The target was a ribosomal-protein-alanine N-acetyltransferase from Hyphomicrobiales: MIPRIEITLREATSEDSPILARIHADAFRHAWTDGDFASFLSQNGVKALLAFHAGRVTRRAPAGFILYRQAADDSEVLTLAVLNSYRRRGIAQRLVEETMRRLYHERVATLHLEVEAGNAAAVSLYRKLGFEEVGKRPAYYARDDQTRLPALVMRRDLI

The starting design was an 84-residue minibinder: MLLVKEISEESANLFKEKYPQADQVDDHYYLTFTSAPEGNALAGSGDSLLLYKYKGKYRFKLSIISNDKEIAKEMIKIYEEITK

Co-folded model of the target and the binder:
């Protein structure tokens, strides 16, 4: 019998902010700090789910997280990151699915997210999960010379 | 900083009139200050003000994600003006 790699999820707290910042820095060029995450998690309606790998090794290793916010009947993904070494194992899908389940149980009507328009793999994942494109945000001139990339705005109806 | 508030139709029209550069996508009006960063990101947010209508009510949303304090000051000023 071949052992399967298992992923477990739990809600993150402000005590996890250093872990969130480390994962974020692996995925983003201009990553948020642990102080930024602590500040976000202190806000009403802001929550995070943290994913851990629990394989042959007894230690649980952080693998990814989702940070999201709900306000009234709407919600949005603020950021979603999976460590490079843990990509292609369904972790992002698990994080989004659990987020949608929790939002549904709280009677939130919609979940929005933004994803870089050129990220075909992520866009394909969100379409598979029932998100639809509802808009896009155009690229703006950077302050010095950097072109900002356009993003798709996608929505999932949860109710 | 993430804020959302229901606003009047009058306030929604003020936003559209004062900021015609806002991008209309479907029934959403975006005044974008920064885009989501490129890279290995699966999802991310930029800094924006968003006007939209949901179930017949206008909502105005402020999303400040970056650490740019000058952009944040400007966005908060606009948010306060429209949600006044």
């Amino acid at each position: 019998m071949i052992p399967r790699i298992e992923i477990t999820l739990r809600e993150a707290t402000s005590e996890d902010s250093p872990i969130l910042a480390r994962i974020h820095a692996d995925a983003f060029r201009h990553a948020w700090t642990d102080g930024d995450f602590a500040s976000f998690l202190s806000q009403n309606g802001v929550k995070a789910l943290l994913a851990f790998h629990a394989g042959r090794v007894t230690r649980r290793a952080p693998a990814g997280f989702i940070l999201y916010r709900q306000a009234a009947d709407d919600s949005e993904v603020l950021t979603l990151a999976v460590l490079n070494s843990y990509r292609r194992r369904g972790i992002a899908q698990r994080l989004v699915e659990e987020t949608m389940r929790r939002l549904y149980h709280e009677r939130v009507a919609t979940l929005h997210l933004e994803v870089e328009a050129g990220n075909a793999a992520a866009v394909s994942l969100y379409r598979k999960l029932g998100f639809e494109e509802v808009g896009k945000r155009p690229a703006y001139y950077a302050r010095d010379d950097q072109t900002r990339l356009p993003a798709l705005v996608m929505r999932r109806d949860l109710i | 900083m993430l804020l959302v508030k229901e606003i009047s139709e009058e306030s929604a029209n003020l936003f559209k009139e004062k900021y015609p550069q806002a991008d209309q996508v479907d029934d959403h009006y975006y005044l974008t200050f920064t885009s989501a960063p490129e890279g290995n990101a699966l999802a991310g947010s930029g800094d924006s003000l968003l006007l939209y209508k949901y179930k017949g009510k206008y909502r105005f949303k402020l999303s400040i994600i970056s650490n740019d304090k000058e952009i944040a000051k400007e966005m908060i000023k606009i948010y306060e003006e429209i949600t006044k």

The site had two parts. A long binder loop ran past target F28 and R29 and laid its backbone against target L78, L80 and E114. The binder's strands covered a stretch of the target's own strands, including charged R69, E76 and R137 and nonpolar V153. Every structure here was predicted, and every binding outcome was inferred from those models rather than measured. Each design was built on, and compared with, the current lead, which at first was the starting sequence.

Following D68Q, the binder–target complex showed essentially unchanged predicted binding. Binder D68, in a loop, had formed a salt bridge with target R143, whereas the neutral glutamine found no lasting partner. Elsewhere, binder L42 gained a backbone hydrogen bond with target L80. The salt bridge appeared dispensable, but removing it brought no advantage, so D68 stayed.

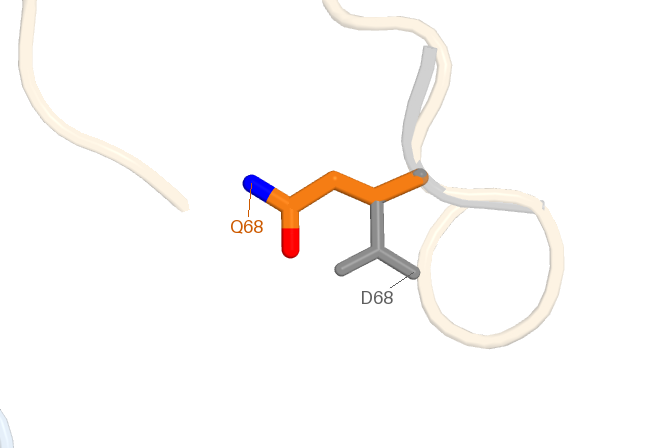
D68Q, with the old binder laid onto the new pose, the old side chain gray and the new one orange; target residues, blue in the close-ups, are too distant to appear here. These views use one predicted model apiece and draw its polar contacts as dashes; the discussion ignores those that don't recur across predictions.

The S48D variant's modelled grip on the target was about as tight as before. On the binder's fourth strand, serine's hydrogen bond to target R137 became a salt bridge, while binder S35 lost contact with target R148. Pairing opposite charges looks attractive, but the cost of pulling water away from them may have cancelled the benefit. The substitution was not kept.

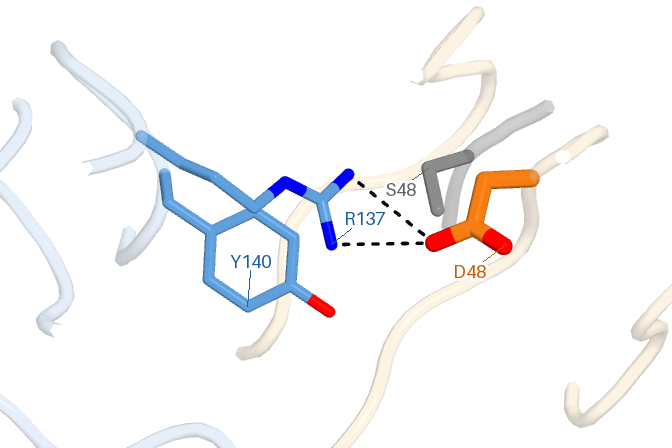
S48D on the binder, beside target R137 and Y140.

When introduced into this binder, L2F had no appreciable effect on predicted binding. Leucine on the first strand had rested against target R69, and phenylalanine did the same. An aromatic ring can stack favorably on arginine, but here it seemed to offer nothing beyond what leucine supplied, and the current lead stood.

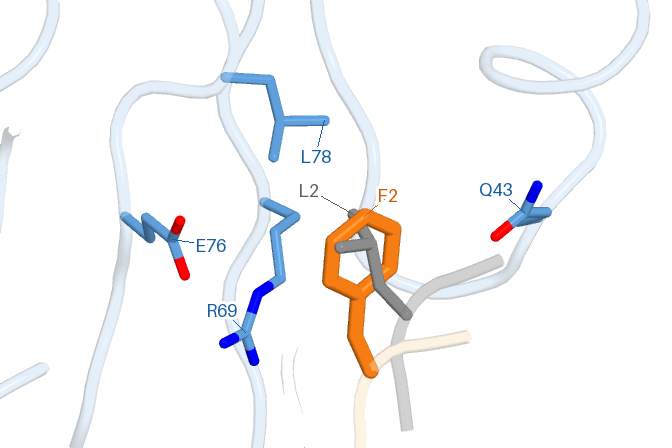
L2F on the binder, with target Q43, R69, E76 and L78.

The binder bearing H28N was predicted to engage the target far more tightly than the current lead did. Histidine on the third strand had only grazed target H112, while the smaller asparagine settled against target V134. Binder D23 moved from target P138 to K136, hydrogen bonding to its backbone, and binder Y30 gained a hydrogen bond to target E114. These wider shifts suggested that a compact polar side chain let the strands seat better. This design became the current lead.

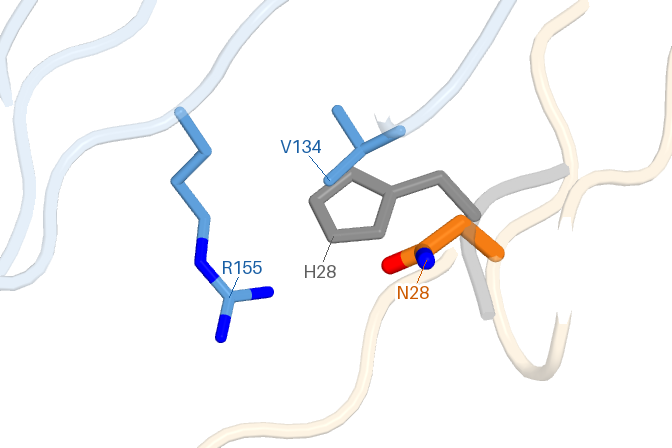
H28N, with the old binder laid onto the new pose, near target V134 and R155.

For the binder carrying M1G, the computed association was disfavored relative to the current lead. The first residue's backbone still hydrogen bonded to target R69, but the long loop's contacts shifted. Despite some gains there, binder A43 stopped packing against target L80 and L113, and binder G46 lost its hydrogen bond to target E114. Glycine is a poor strand former and may have loosened the first strand. M1 was retained.

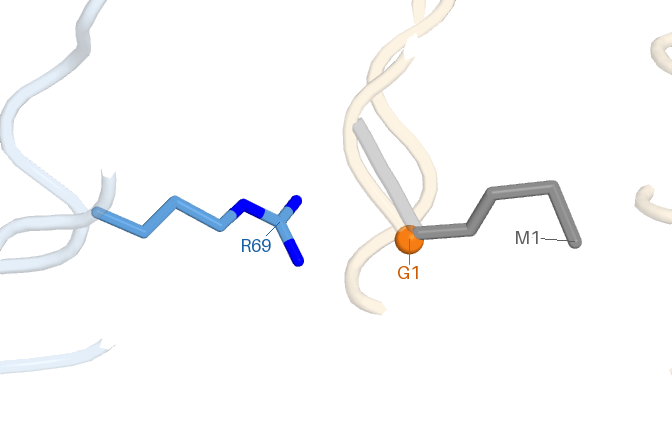
M1G on the binder, next to target R69.

In comparison to the current lead, the binder carrying T32I showed a loss of predicted affinity. Both side chains at this loop position leaned on target R137, and the one contact lost was between binder A41 and target F28. That explained little, although the bulkier isoleucine may have fitted awkwardly at the base of the loop. Threonine stayed.

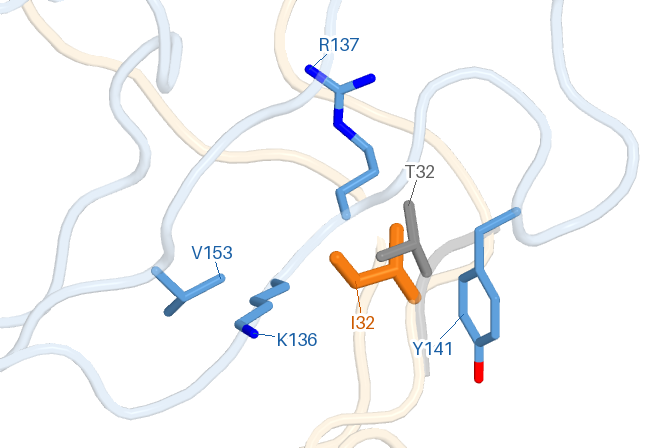
T32I on the binder, among target K136, R137, Y141 and V153.

Following Y30L, the complex showed improved binding in the prediction. Tyrosine on the third strand had touched target V153 and hydrogen bonded to target E114. Leucine gave up that bond but packed against target G135 and K136 as well as V153. The backbones of binder G46 and D47 also gained hydrogen bonds to target R137, though binder S45 lost its bond with target L78. A smaller nonpolar side chain probably fitted more snugly against this target strand. Y30L joined H28N in the current lead.

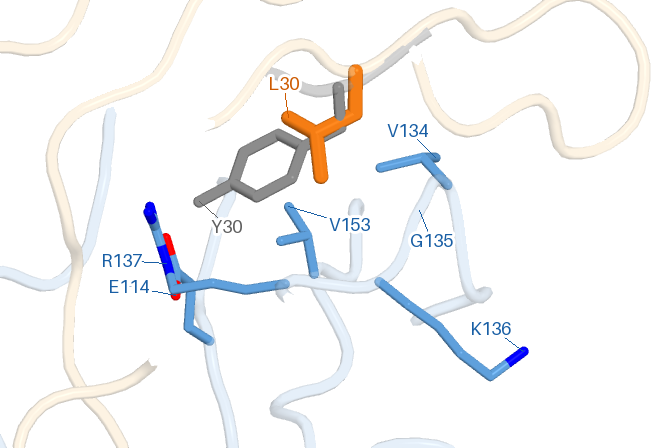
Y30L on the binder, with target E114, V134, G135, K136, R137 and V153.

The K55Q variant's predicted grip was neither noticeably tighter nor looser than before. Lysine and glutamine in this binder loop both merely brushed target I159, so the charge apparently mattered little at the rim of the interface. The substitution was left behind.

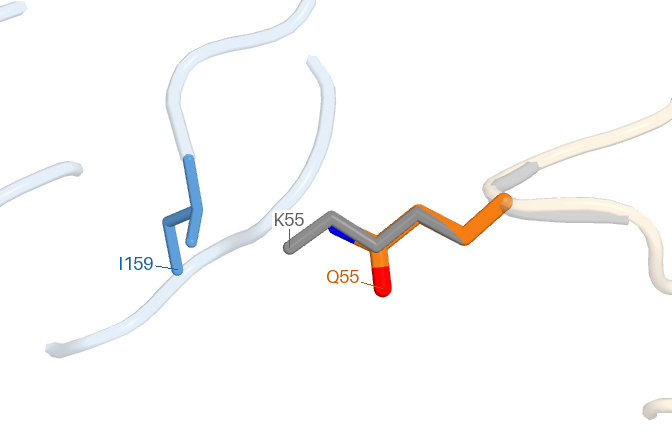
K55Q on the binder, near target I159.

Introducing L2Q had little effect on modelled binding. Glutamine preserved the packing that leucine now made against target R69, Q70, A71 and E76, and added hydrogen bonds to target A71 and D74. Binder Y52, meanwhile, lost its hydrogen bond to target T110. New polar contacts often just replace bonds to water, which could explain the even trade. L2 remained.

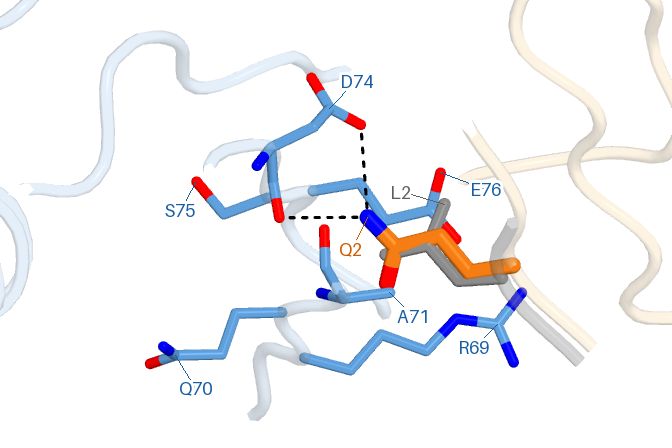
L2Q on the binder, with target R69, Q70, A71, D74, S75 and E76.

The binder bearing G46N was computed to engage the target less tightly than the current lead did. Glycine's backbone in the long loop had hydrogen bonded to target E114 and R137, but asparagine made only glancing contact with either. Binder T34 and D47 lost their backbone bonds to R137 too. The loop likely needed glycine's small size or unusual backbone freedom at this point, and G46 was kept.

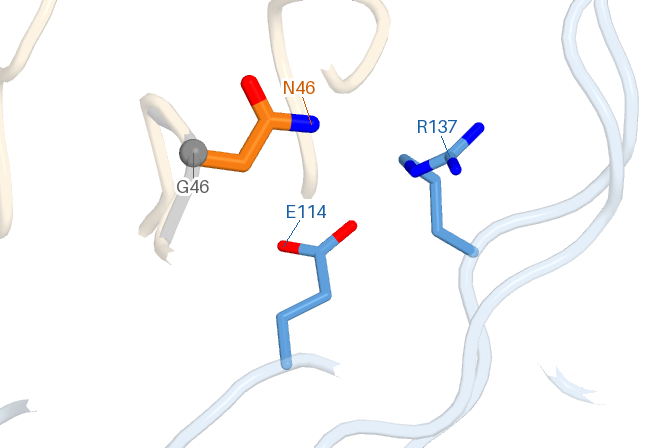
G46N on the binder, beside target E114 and R137.

For the binder carrying E38Y, the predicted association was on par with the current lead. Glutamate in the long loop had lain against target R29 and formed a salt bridge with target R148. Tyrosine instead packed against target F28, E114 and E116, while its backbone hydrogen bonded to R148. The ring's added surface seemed to balance the lost charge pair, and the substitution was not carried forward.

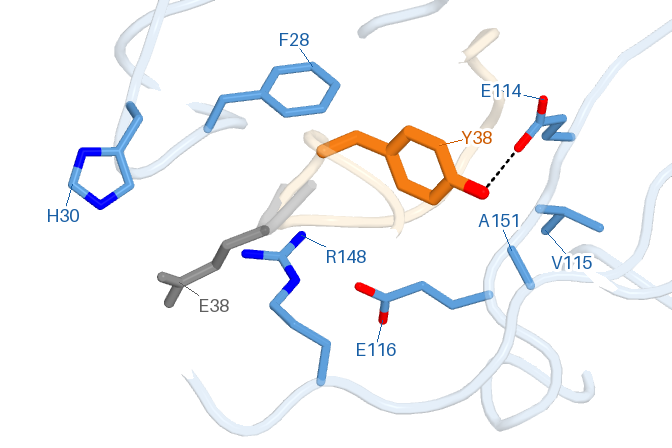
E38Y on the binder, with target residues including F28, E114, E116 and R148.

Compared with the current lead, the binder carrying N28I showed a large loss of predicted affinity. Isoleucine still touched target V134, but binder V25 came away from target E133, binder L30 left target G135, and binder T34 lost its backbone bond to target R137. Gains elsewhere did not compensate. A greasy side chain might seem a natural partner for valine, yet with histidine also faring poorly, the likelier requirement was something compact and polar. N28 stayed.

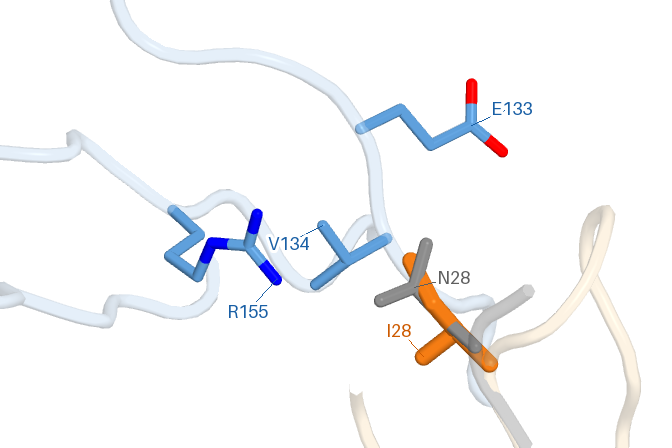
N28I on the binder, near target E133, V134 and R155.

Following G44A, the modelled complex showed much the same binding. This loop residue kept its backbone hydrogen bond with target E114, and neighboring binder S45 regained its bond with target L78. There was apparently room for a methyl group but no reward for it, so the current lead was unchanged.

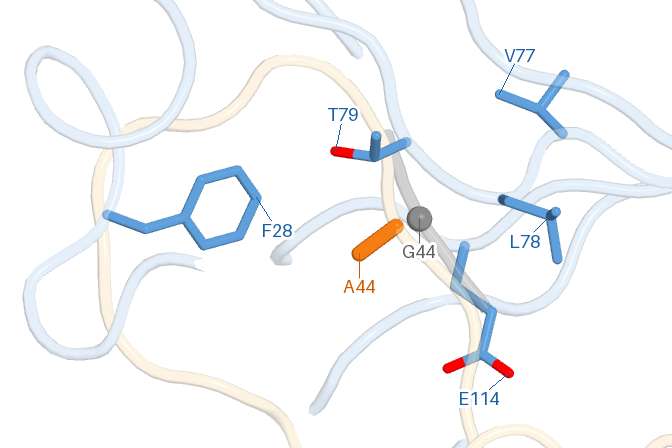
G44A on the binder, with target F28, V77, L78, T79 and E114.

The G44N variant's expected grip on the target was about equal to the current lead's. Asparagine held the backbone bond with target E114, reached target F28 and hydrogen bonded to target T79, while binder A43 lost its packing against target L80. The backbone bond shared by glycine, alanine and asparagine probably mattered more than the side chain. G44 remained.

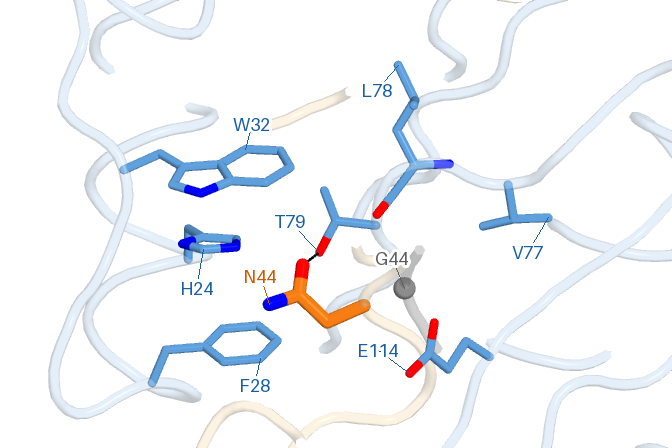
G44N on the binder, with target residues including F28, W32, T79 and E114.

When introduced into the binder, T32V left predicted binding about where it was. Valine maintained threonine's contact with target R137 and also touched target P138, while binder T34 gained a hydrogen bond to R137. Valine is close to threonine in size and shape, so isoleucine's earlier penalty more likely came from bulk than from losing the hydroxyl. The substitution was not adopted.

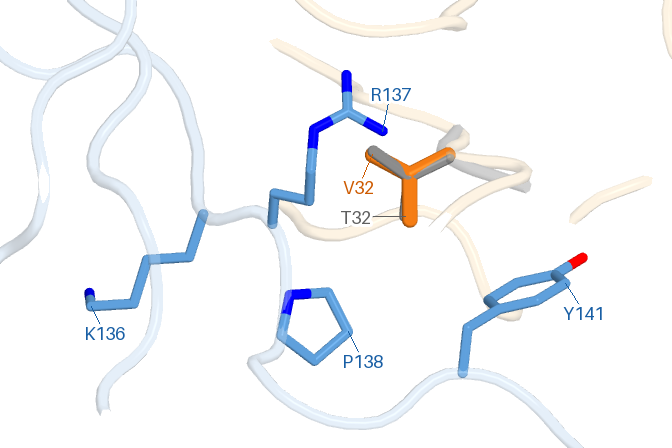
T32V on the binder, among target K136, R137, P138 and Y141.

The best design overall carried H28N and Y30L, had a confidently modelled interface, and was predicted to bind far better than the start: MLLVKEISEESANLFKEKYPQADQVDDNYLLTFTSAPEGNALAGSGDSLLLYKYKGKYRFKLSIISNDKEIAKEMIKIYEEITK

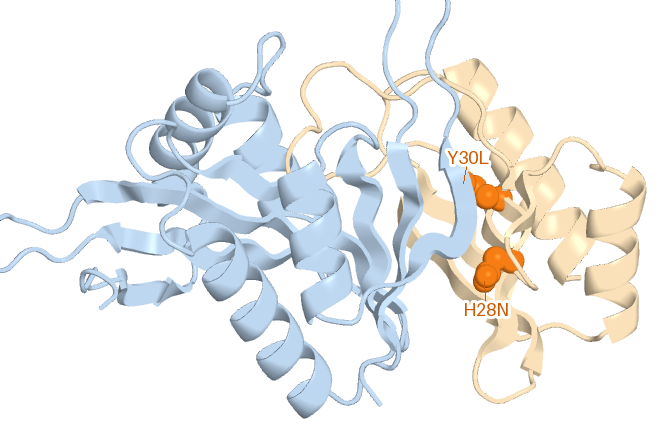
The whole final complex, with the target pale blue, the binder pale orange, and the substituted binder side chains N28 and L30 as orange spheres.

For this target, the predictions favored a close fit between the binder's third strand and the surface formed by target V134, G135, K136 and V153. That meant a compact polar asparagine at binder position 28 and a medium-sized nonpolar leucine at 30. They also favored a long loop whose backbone could hydrogen bond to target L80, E114 and R137, with glycine at 46 and a small branched threonine or valine at 32. Around these, binder L42 packed against target L80 and V82, binder Y52 and Y54 lay near target T110, and binder R59 and K61 paired with target D73 and E76, although no substitution tested those positions.

Binder positions 2, 38, 44, 48, 55 and 68 tolerated the alternatives tried, and extra hydrogen bonds or a new salt bridge there brought no clear gain in predicted affinity. The choices to avoid, according to the models, were histidine or isoleucine at 28, tyrosine at 30, isoleucine at 32, asparagine in place of G46, and glycine at the start of the first strand.